# Shaping a minibinder against an IS200/IS605 family transposase

The target is an IS200/IS605 family transposase from a Planctomycetota bacterium.

Target sequence: MAHTYTRILIHMVFATIERSPLIHAELKPSLHAYMAGTVRNLGPHLYALNGVDDHCHLILDLPPKLALADFANQLKASTTKWVKKEHGADFGWQRGYGAFSMNQESLSRAVRYVETQEEHHKQTTFRDELESFVRLHGMEADPEFIDGEWKRA

Starting binder: SEEEEEALEYGIEMAQKAIEAAKKKSPEVARLFANKLKYLLKKGDEKKFFGVLDELFLFVISQ

Folding the sequences together gives this model.
């Protein structure tokens, strides 16, 4: 690769199996440390890794010879094996992942977003609202919704 | 803070991308997410905005 330069910035997301809250506060620091080491050993440059009890976010630079799917599978397999060995508990990741590319100018903001993930805990109340809506009927009208715009307060 | 502002700016960018991905699974559900995220952004409820965005990511990657 002496004449190859790449900048393949990826935001990855993947979740525990069935979104079970398997990443307890006691496990989280050591799991994230193990994952960071594994990511680096597999080749990507890691800019940020964080998450909550049922999913993780990663910001990374993917080397050109590493297929994204292979990386995801190897990271998931290694971390699953490690958690089972260290904690003796059932652990697993959901099949699949989200991956979104970004440009260089977004990198610092992406890192900030991931680093503050703990402060942005999942909204259990909204999850309940969404499940009820999907189960019962179509979209509910909200007079404060603003169609078409992503406008800040 | 500047850190919170940067995270929000990125979150808005990601919300737009994730909504496009969600439309491929379910246009109806994607519209629910889009409307809720836009509402929360207008109200300035950033904590709920980030929480709903996480649910959107999880919807996109779910089986």
């Amino acid at each position: 690769m002496a004449h190859t330069y790449t900048r393949i910035l990826i935001h990855m997301v993947f979740a525990t199996i069935e979104r079970s809250p398997l990443i307890h506060a006691e496990l989280k620091p050591s799991l994230h440390a193990y994952m960071a080491g594994t990511v680096r050993n597999l080749g990507p440059h890691l800019y940020a890794l964080n998450g909550v009890d049922d999913h993780c976010h990663l910001i990374l630079d993917l080397p050109p010879k590493l297929a994204l799917a292979d990386f995801a599978n190897q990271l998931k397999a290694s971390t699953t094996k490690w958690v089972k060995k260290e904690h003796g508990a059932d652990f697993g990741w959901q099949r699949g992942y989200g991956a979104f590319s970004m440009n260089q100018e977004s990198l610092s903001r992406a890192v900030r977003y991931v680093e503050t993930q703990e402060e942005h805990h999942k909204q259990t109340t909204f999850r309940d609202e969404l499940e009820s809506f999907v189960r019962l009927h179509g979209m509910e009208a909200d007079p404060e919704f603003i169609d078409g715009e992503w406008k800040r307060a | 803070s500047e850190e919170e502002e940067e995270a929000l700016e990125y979150g808005i960018e990601m919300a737009q991308k994730a909504i496009e991905a969600a439309k491929k699974k379910s246009p109806e559900v994607a519209r629910l997410f889009a409307n809720k995220l836009k509402y929360l952004l207008k109200k300035g409820d950033e904590k709920k905005f980030f929480g709903v965005l996480d649910e959107l990511f999880l919807f996109v990657i779910s089986q």

All structures and binding outcomes here are computed predictions, not laboratory measurements.

## Along the binder's three helices

Once E5K+Y10L+K38S is introduced, the predicted interaction with the target is severely undermined. In the starting binder, Glu5 forms a salt bridge with target Arg152, Tyr10 hydrogen-bonds to target His11, and Lys38 rests on target Trp150. The mutant reverses a charge, removes an aromatic ring and shortens a side chain. It cannot be placed reliably on the target, so its new contacts are unknown.

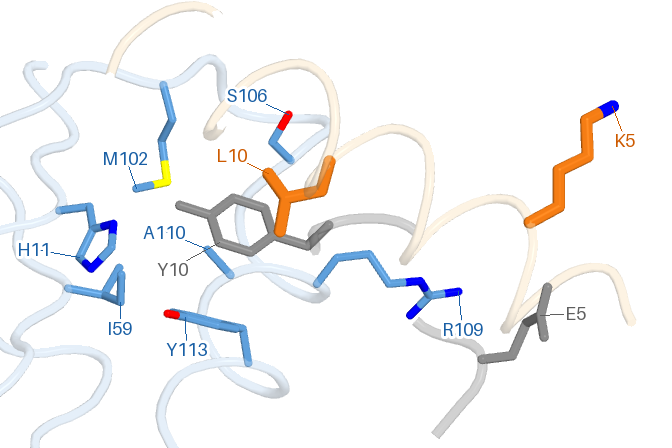
Y10L and E5K, with target residues including His11 and Tyr113; old side chains are gray, new ones orange and target residues blue. Only one of the repeated predictions is pictured each time, with dashes for its possible hydrogen bonds; the description keeps to bonds found in a majority of the models.

According to the structural model, E9D+L41A+D54P sharply decreases binding. Binder Asp54 normally hydrogen-bonds to target His55, His57 and Gln117, while binder Leu41 lies against the target's tail around Trp150. No dependable complex emerges for the mutant. Proline may distort the third helix, though the other changes could contribute.

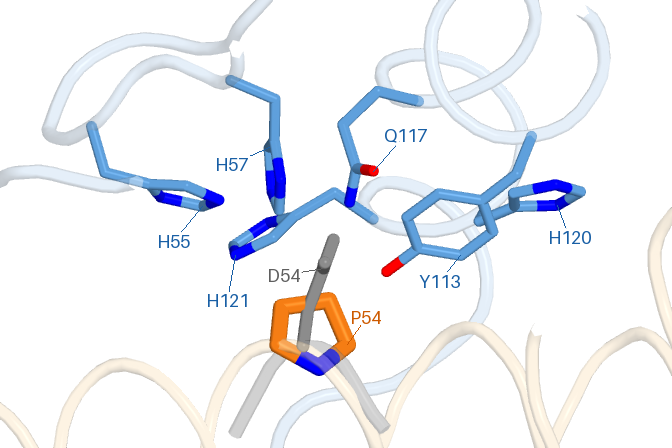
D54P beside target His55, His57 and Gln117.

Consider L8R+E9L+K38H. Relative to the running best, still the starting design, predicted affinity is greatly lowered. Binder His38 keeps the contact with target Trp150, but Leu9 loses glutamate's contact with target Arg109, and the binder shifts. Its new Arg8 finds no lasting partner, possibly repelled by target Arg152, which the old leucine grazed.

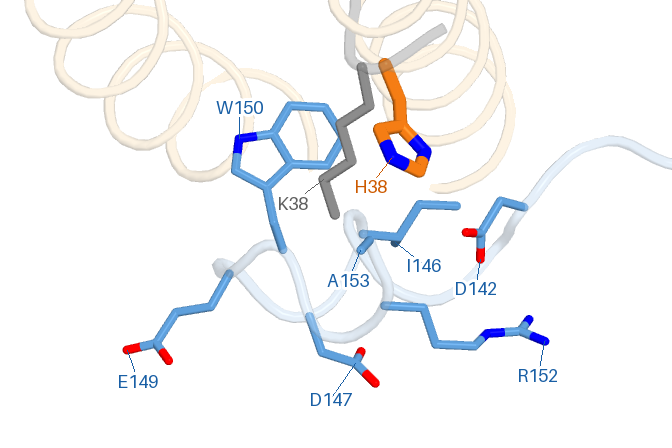
K38H with target Trp150 and neighbouring tail residues.

With K36W+D54Y+I61E in place, the modelled interaction is much weaker. The original binder Ile61 sits against target Val13, Phe14 and Tyr97, a hydrophobic patch likely to disfavor a charge. The two new aromatic rings might also crowd the interface, but the mutant's placement is too uncertain to tell.

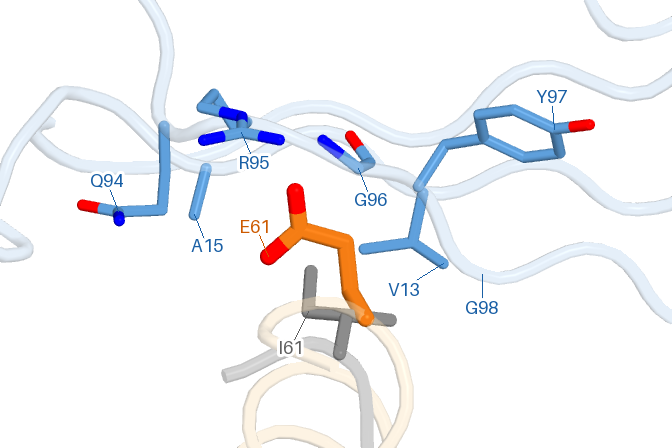
I61E with target Val13, Ala15 and Tyr97.

The model predicts that L41A+G44L+F57L greatly decreases binding. Two hydrophobic binder residues shrink: Leu41, on the target's tail, and Phe57, against target Val13, His57 and Phe100. A loop also gives up a flexible glycine. Lost packing or a strained turn could be responsible, with no trustworthy complex to distinguish them.

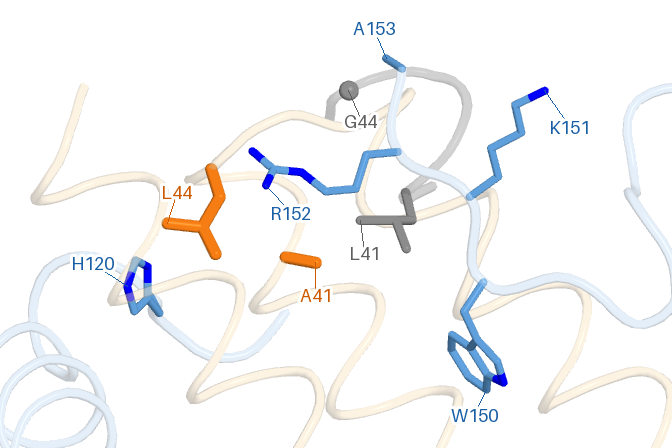
L41A and G44L, laid onto the earlier design's pose, with target Trp150, Lys151, Arg152 and Ala153.

## The target's histidines and aromatic patches

Consider Y39E+G51S+D54E. Predicted affinity is raised, and this mutant becomes the running best. Binder Glu54 keeps aspartate's hydrogen bonds and adds one to target Tyr113, plausibly through its longer reach. Binder Ser51, like the glycine, only skims the surface. Glu39 gives up tyrosine's packing against target Phe145, whose backbone now hydrogen-bonds to binder Lys38. No single change can take the credit.

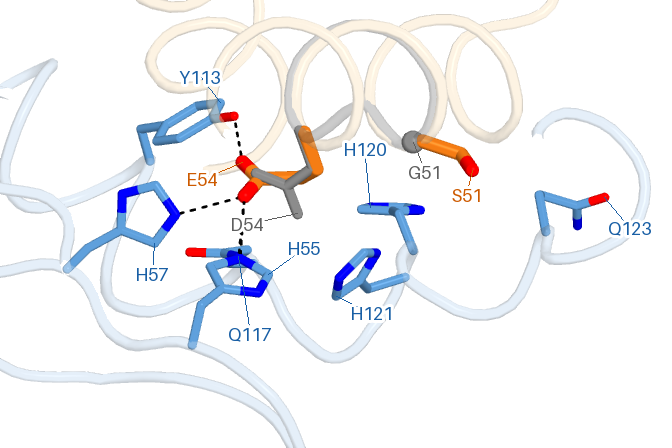
D54E and G51S with target His55, His57, Tyr113 and Gln117.

Once A18L+K36V+F50H is added, the computed interaction is strengthened, and all three changes carry forward. Binder Leu18 settles against target Phe100, which alanine hardly reached. Binder Val36 keeps lysine's contact with target Phe126 and adds the target's Glu129 and Leu130, while His50 retains phenylalanine's partners. Better hydrophobic packing is a reasonable explanation, despite a lost salt bridge between binder Glu55 and target Arg19.

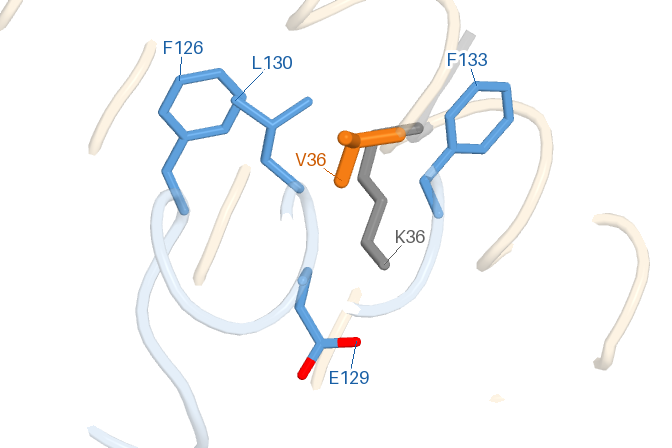
K36V with target Phe126, Glu129, Leu130 and Phe133.

According to the structural model, K17V+S62Y increases binding, making it the new running best. Binder Ser62 only brushed target Gln94. Tyrosine lies against that residue and target Ala15 and Gly96, hydrogen-bonding to the backbones of the latter two. A ring tipped with a hydroxyl seems well suited to this exposed backbone. Binder Val17 loses lysine's hydrogen bond to the backbone of target Ser101, so tyrosine is the likelier contributor, though it is not tested alone.

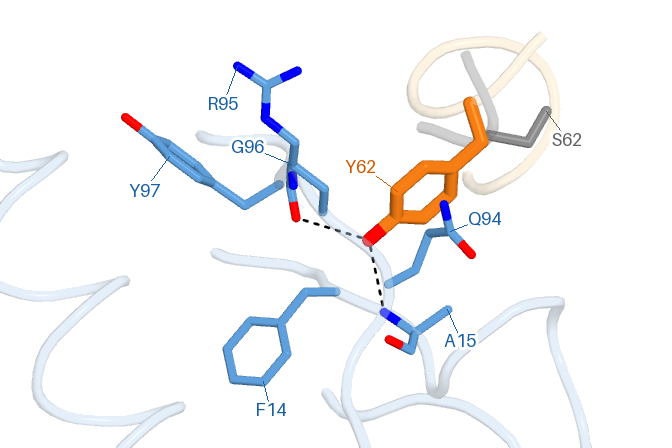
S62Y with target Ala15, Gln94 and Gly96.

## The target's tail and arginine-bearing helix

Consider Y10F+K38R+Y62S. Relative to the running best, expected affinity falls steeply. Binder Arg38 gains a salt bridge with target Asp142. However, binder Phe10 keeps its packing without the hydrogen bond to target His11, and Ser62 surrenders tyrosine's backbone hydrogen bonds. The new charge pair apparently cannot make up for the two tyrosines.

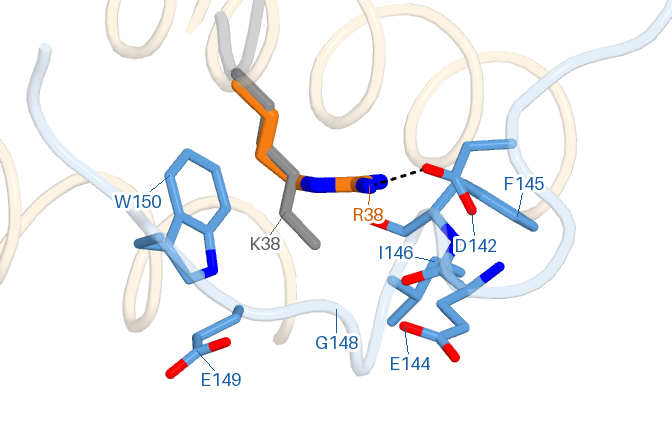
K38R with target Asp142, Glu144, Phe145 and Trp150.

Once E9K+L37F is made, the predicted interaction is badly undermined. Binder Lys9 still touches target Arg109, but like charges replace a salt bridge. Binder position 37 trades target Trp150 for Phe145, and salt bridges to target Arg112 and Arg152 disappear too. Both charge repulsion and the bulkier ring may unsettle the fit.

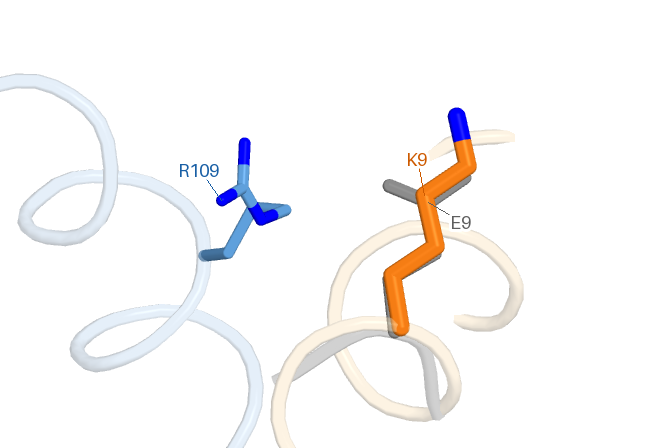
E9K beside target Arg109.

In the model, L41A+Y62S decreases binding. Binder Leu41 contacts target Trp150, Lys151 and Arg152 and shares a backbone hydrogen bond with target Ala153; alanine holds none of these steadily. Serine again strips away the tyrosine's contacts at position 62. New hydrogen bonds to target His120 do not appear to compensate.

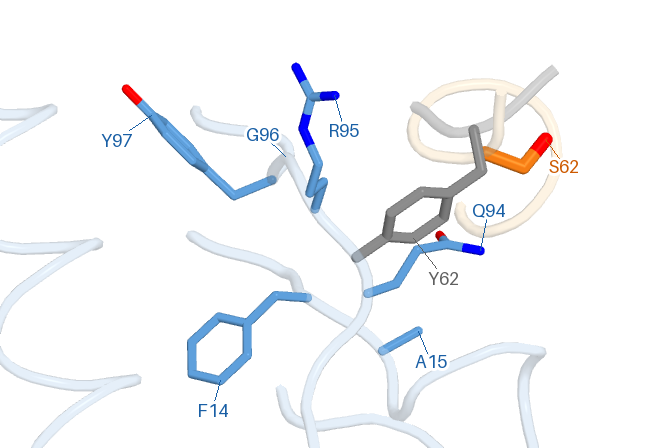
Y62S with target Ala15, Gln94 and Gly96.

## The target's sheet and flanking helices

Consider E55L+L58I. Predicted affinity is lower than for the running best. Binder Ile58 keeps leucine's partners, target Arg19 and His55. Binder Glu55, however, lay against target Thr125 and Phe126 and hydrogen-bonded to the latter's backbone, whereas Leu55 makes no stable contact. This suggests that a polar side chain can be useful even beside an aromatic residue.

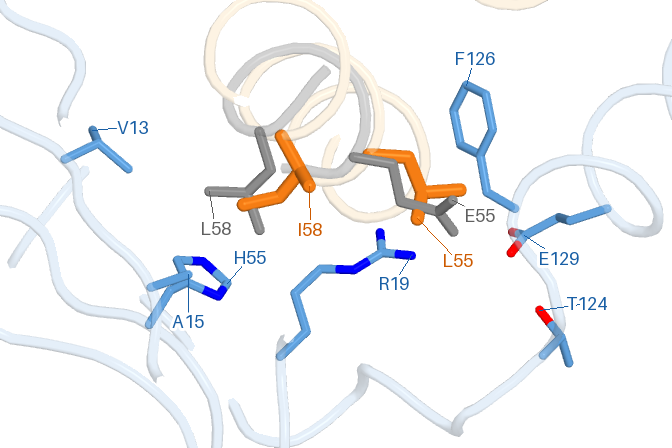
E55L and L58I with target Arg19, His55 and Phe126.

With E13D+L37F+I61T, the modelled interaction is greatly weakened. The shorter binder Asp13 loses a hydrogen bond to target Ser106 and a salt bridge with target Arg109, suggesting that reach matters as well as charge. Binder Phe37 again leaves target Trp150, and the smaller, more polar Thr61 no longer meets target Val13.

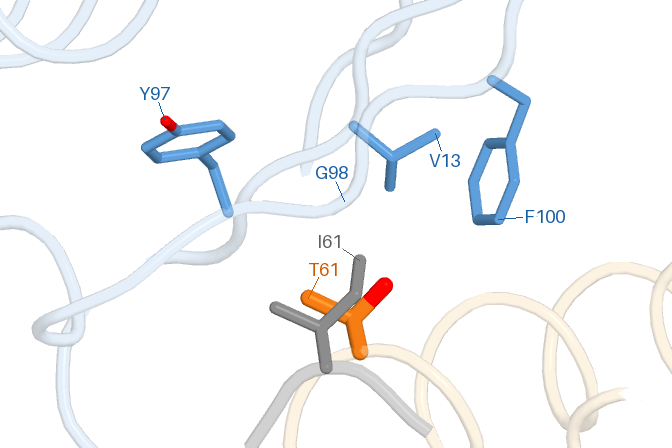
I61T with target Val13, Tyr97 and Gly98.

According to the structural model, E6R+L18F+F49Y strongly decreases binding. Binder Arg6 exchanges a salt bridge with target Arg112 for a hydrogen bond to target Ser108, bringing positive charge to an already positive patch. Binder Phe18 stays on target Phe100, but Tyr49 loses phenylalanine's contact with target Trp150. The whole binder shifts, making the causes hard to separate.

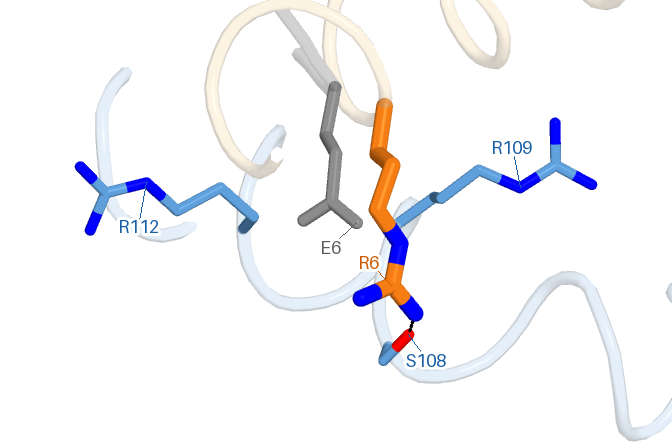
E6R with target Ser108, Arg109 and Arg112.

Consider E5A+E54S. Predicted affinity is about the same, and the running best stays. Binder Ala5 loses the salt bridge with target Arg152, and Ser54 retains only the hydrogen bond to target Gln117. New contacts, including binder Glu55 pairing with target Arg19, may compensate, but the contacts do not clearly explain this tolerance.

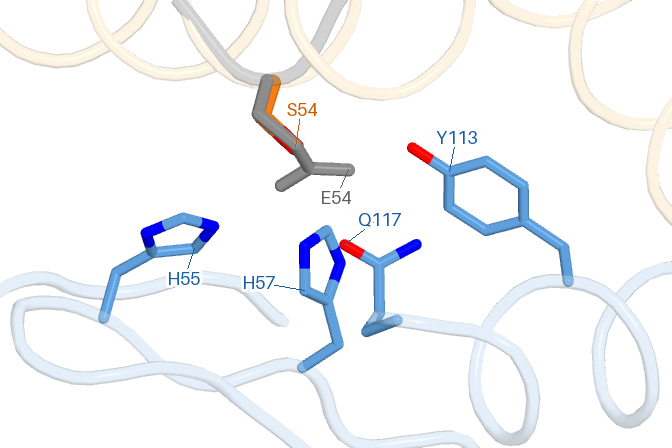
E54S with target His55, His57, Tyr113 and Gln117.

Once E39N+K47L is made, the computed interaction is roughly preserved, and neither change is kept. In the running best, binder Glu39 has come to touch target Phe133 and hydrogen-bond to target His137. Asparagine does both, so the charge seems dispensable. Binder Leu47 sits against target Gln123, which lysine only grazed, without evident benefit.

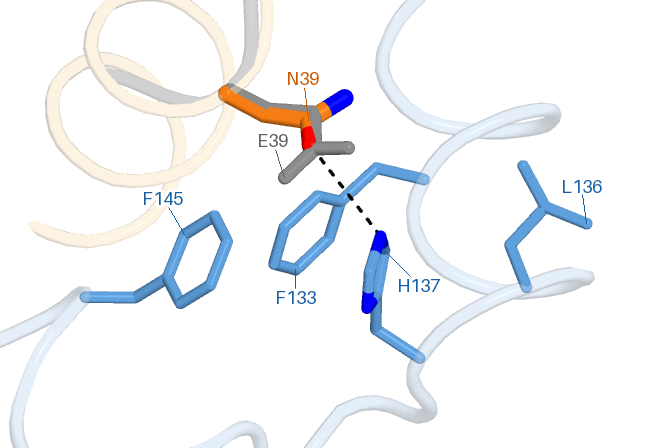
E39N with target Phe133, His137 and Phe145.

## The whole interface

The best design overall carries K17V+A18L+K36V+Y39E+F50H+G51S+D54E+S62Y and is predicted to bind far better than the start, with a confidently modelled interface.

Final binder: SEEEEEALEYGIEMAQVLIEAAKKKSPEVARLFANVLKELLKKGDEKKFHSVLEELFLFVIYQ

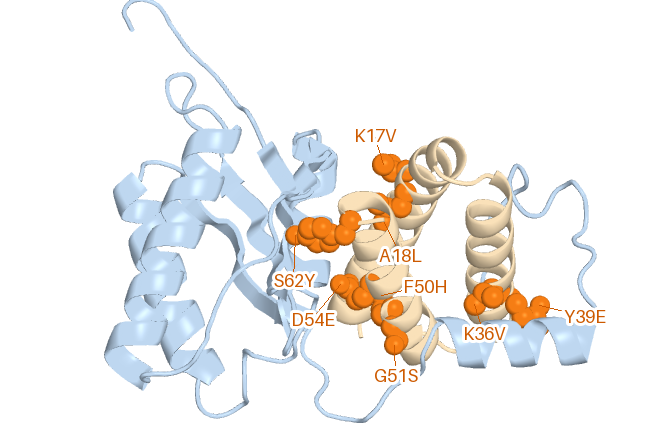
The final complex, with the target pale blue, the binder pale orange and side chains that differ from the start as orange spheres.

Every mutant combines changes, so the preferences at individual positions are inferences. The predictions favor hydrophobic side chains on three target surfaces. Binder Leu18, Phe57 and Ile61 cover the sheet around target Val13 and Phe100. Binder Val36 meets the helix bearing target Phe126 and Leu130. Binder Leu37, Leu41 and Phe49 gather around target Trp150.

Around these patches, the predictions favor polar groups with enough reach: binder Tyr10 for target His11, binder Tyr62 and Glu55 for exposed target backbone, and glutamates at binder positions 6, 9 and 13 for target Arg109 and Arg112. Binder positions 5, 39, 47 and 54 look more forgiving, with serine tolerated at 54 despite glutamate's hydrogen bonds.

The changes to avoid, going by the predictions, are positive charges facing the target's arginines, smaller side chains at binder positions 41, 57 and 62, polar ones at 61, phenylalanine at 37, and proline or tyrosine at 54.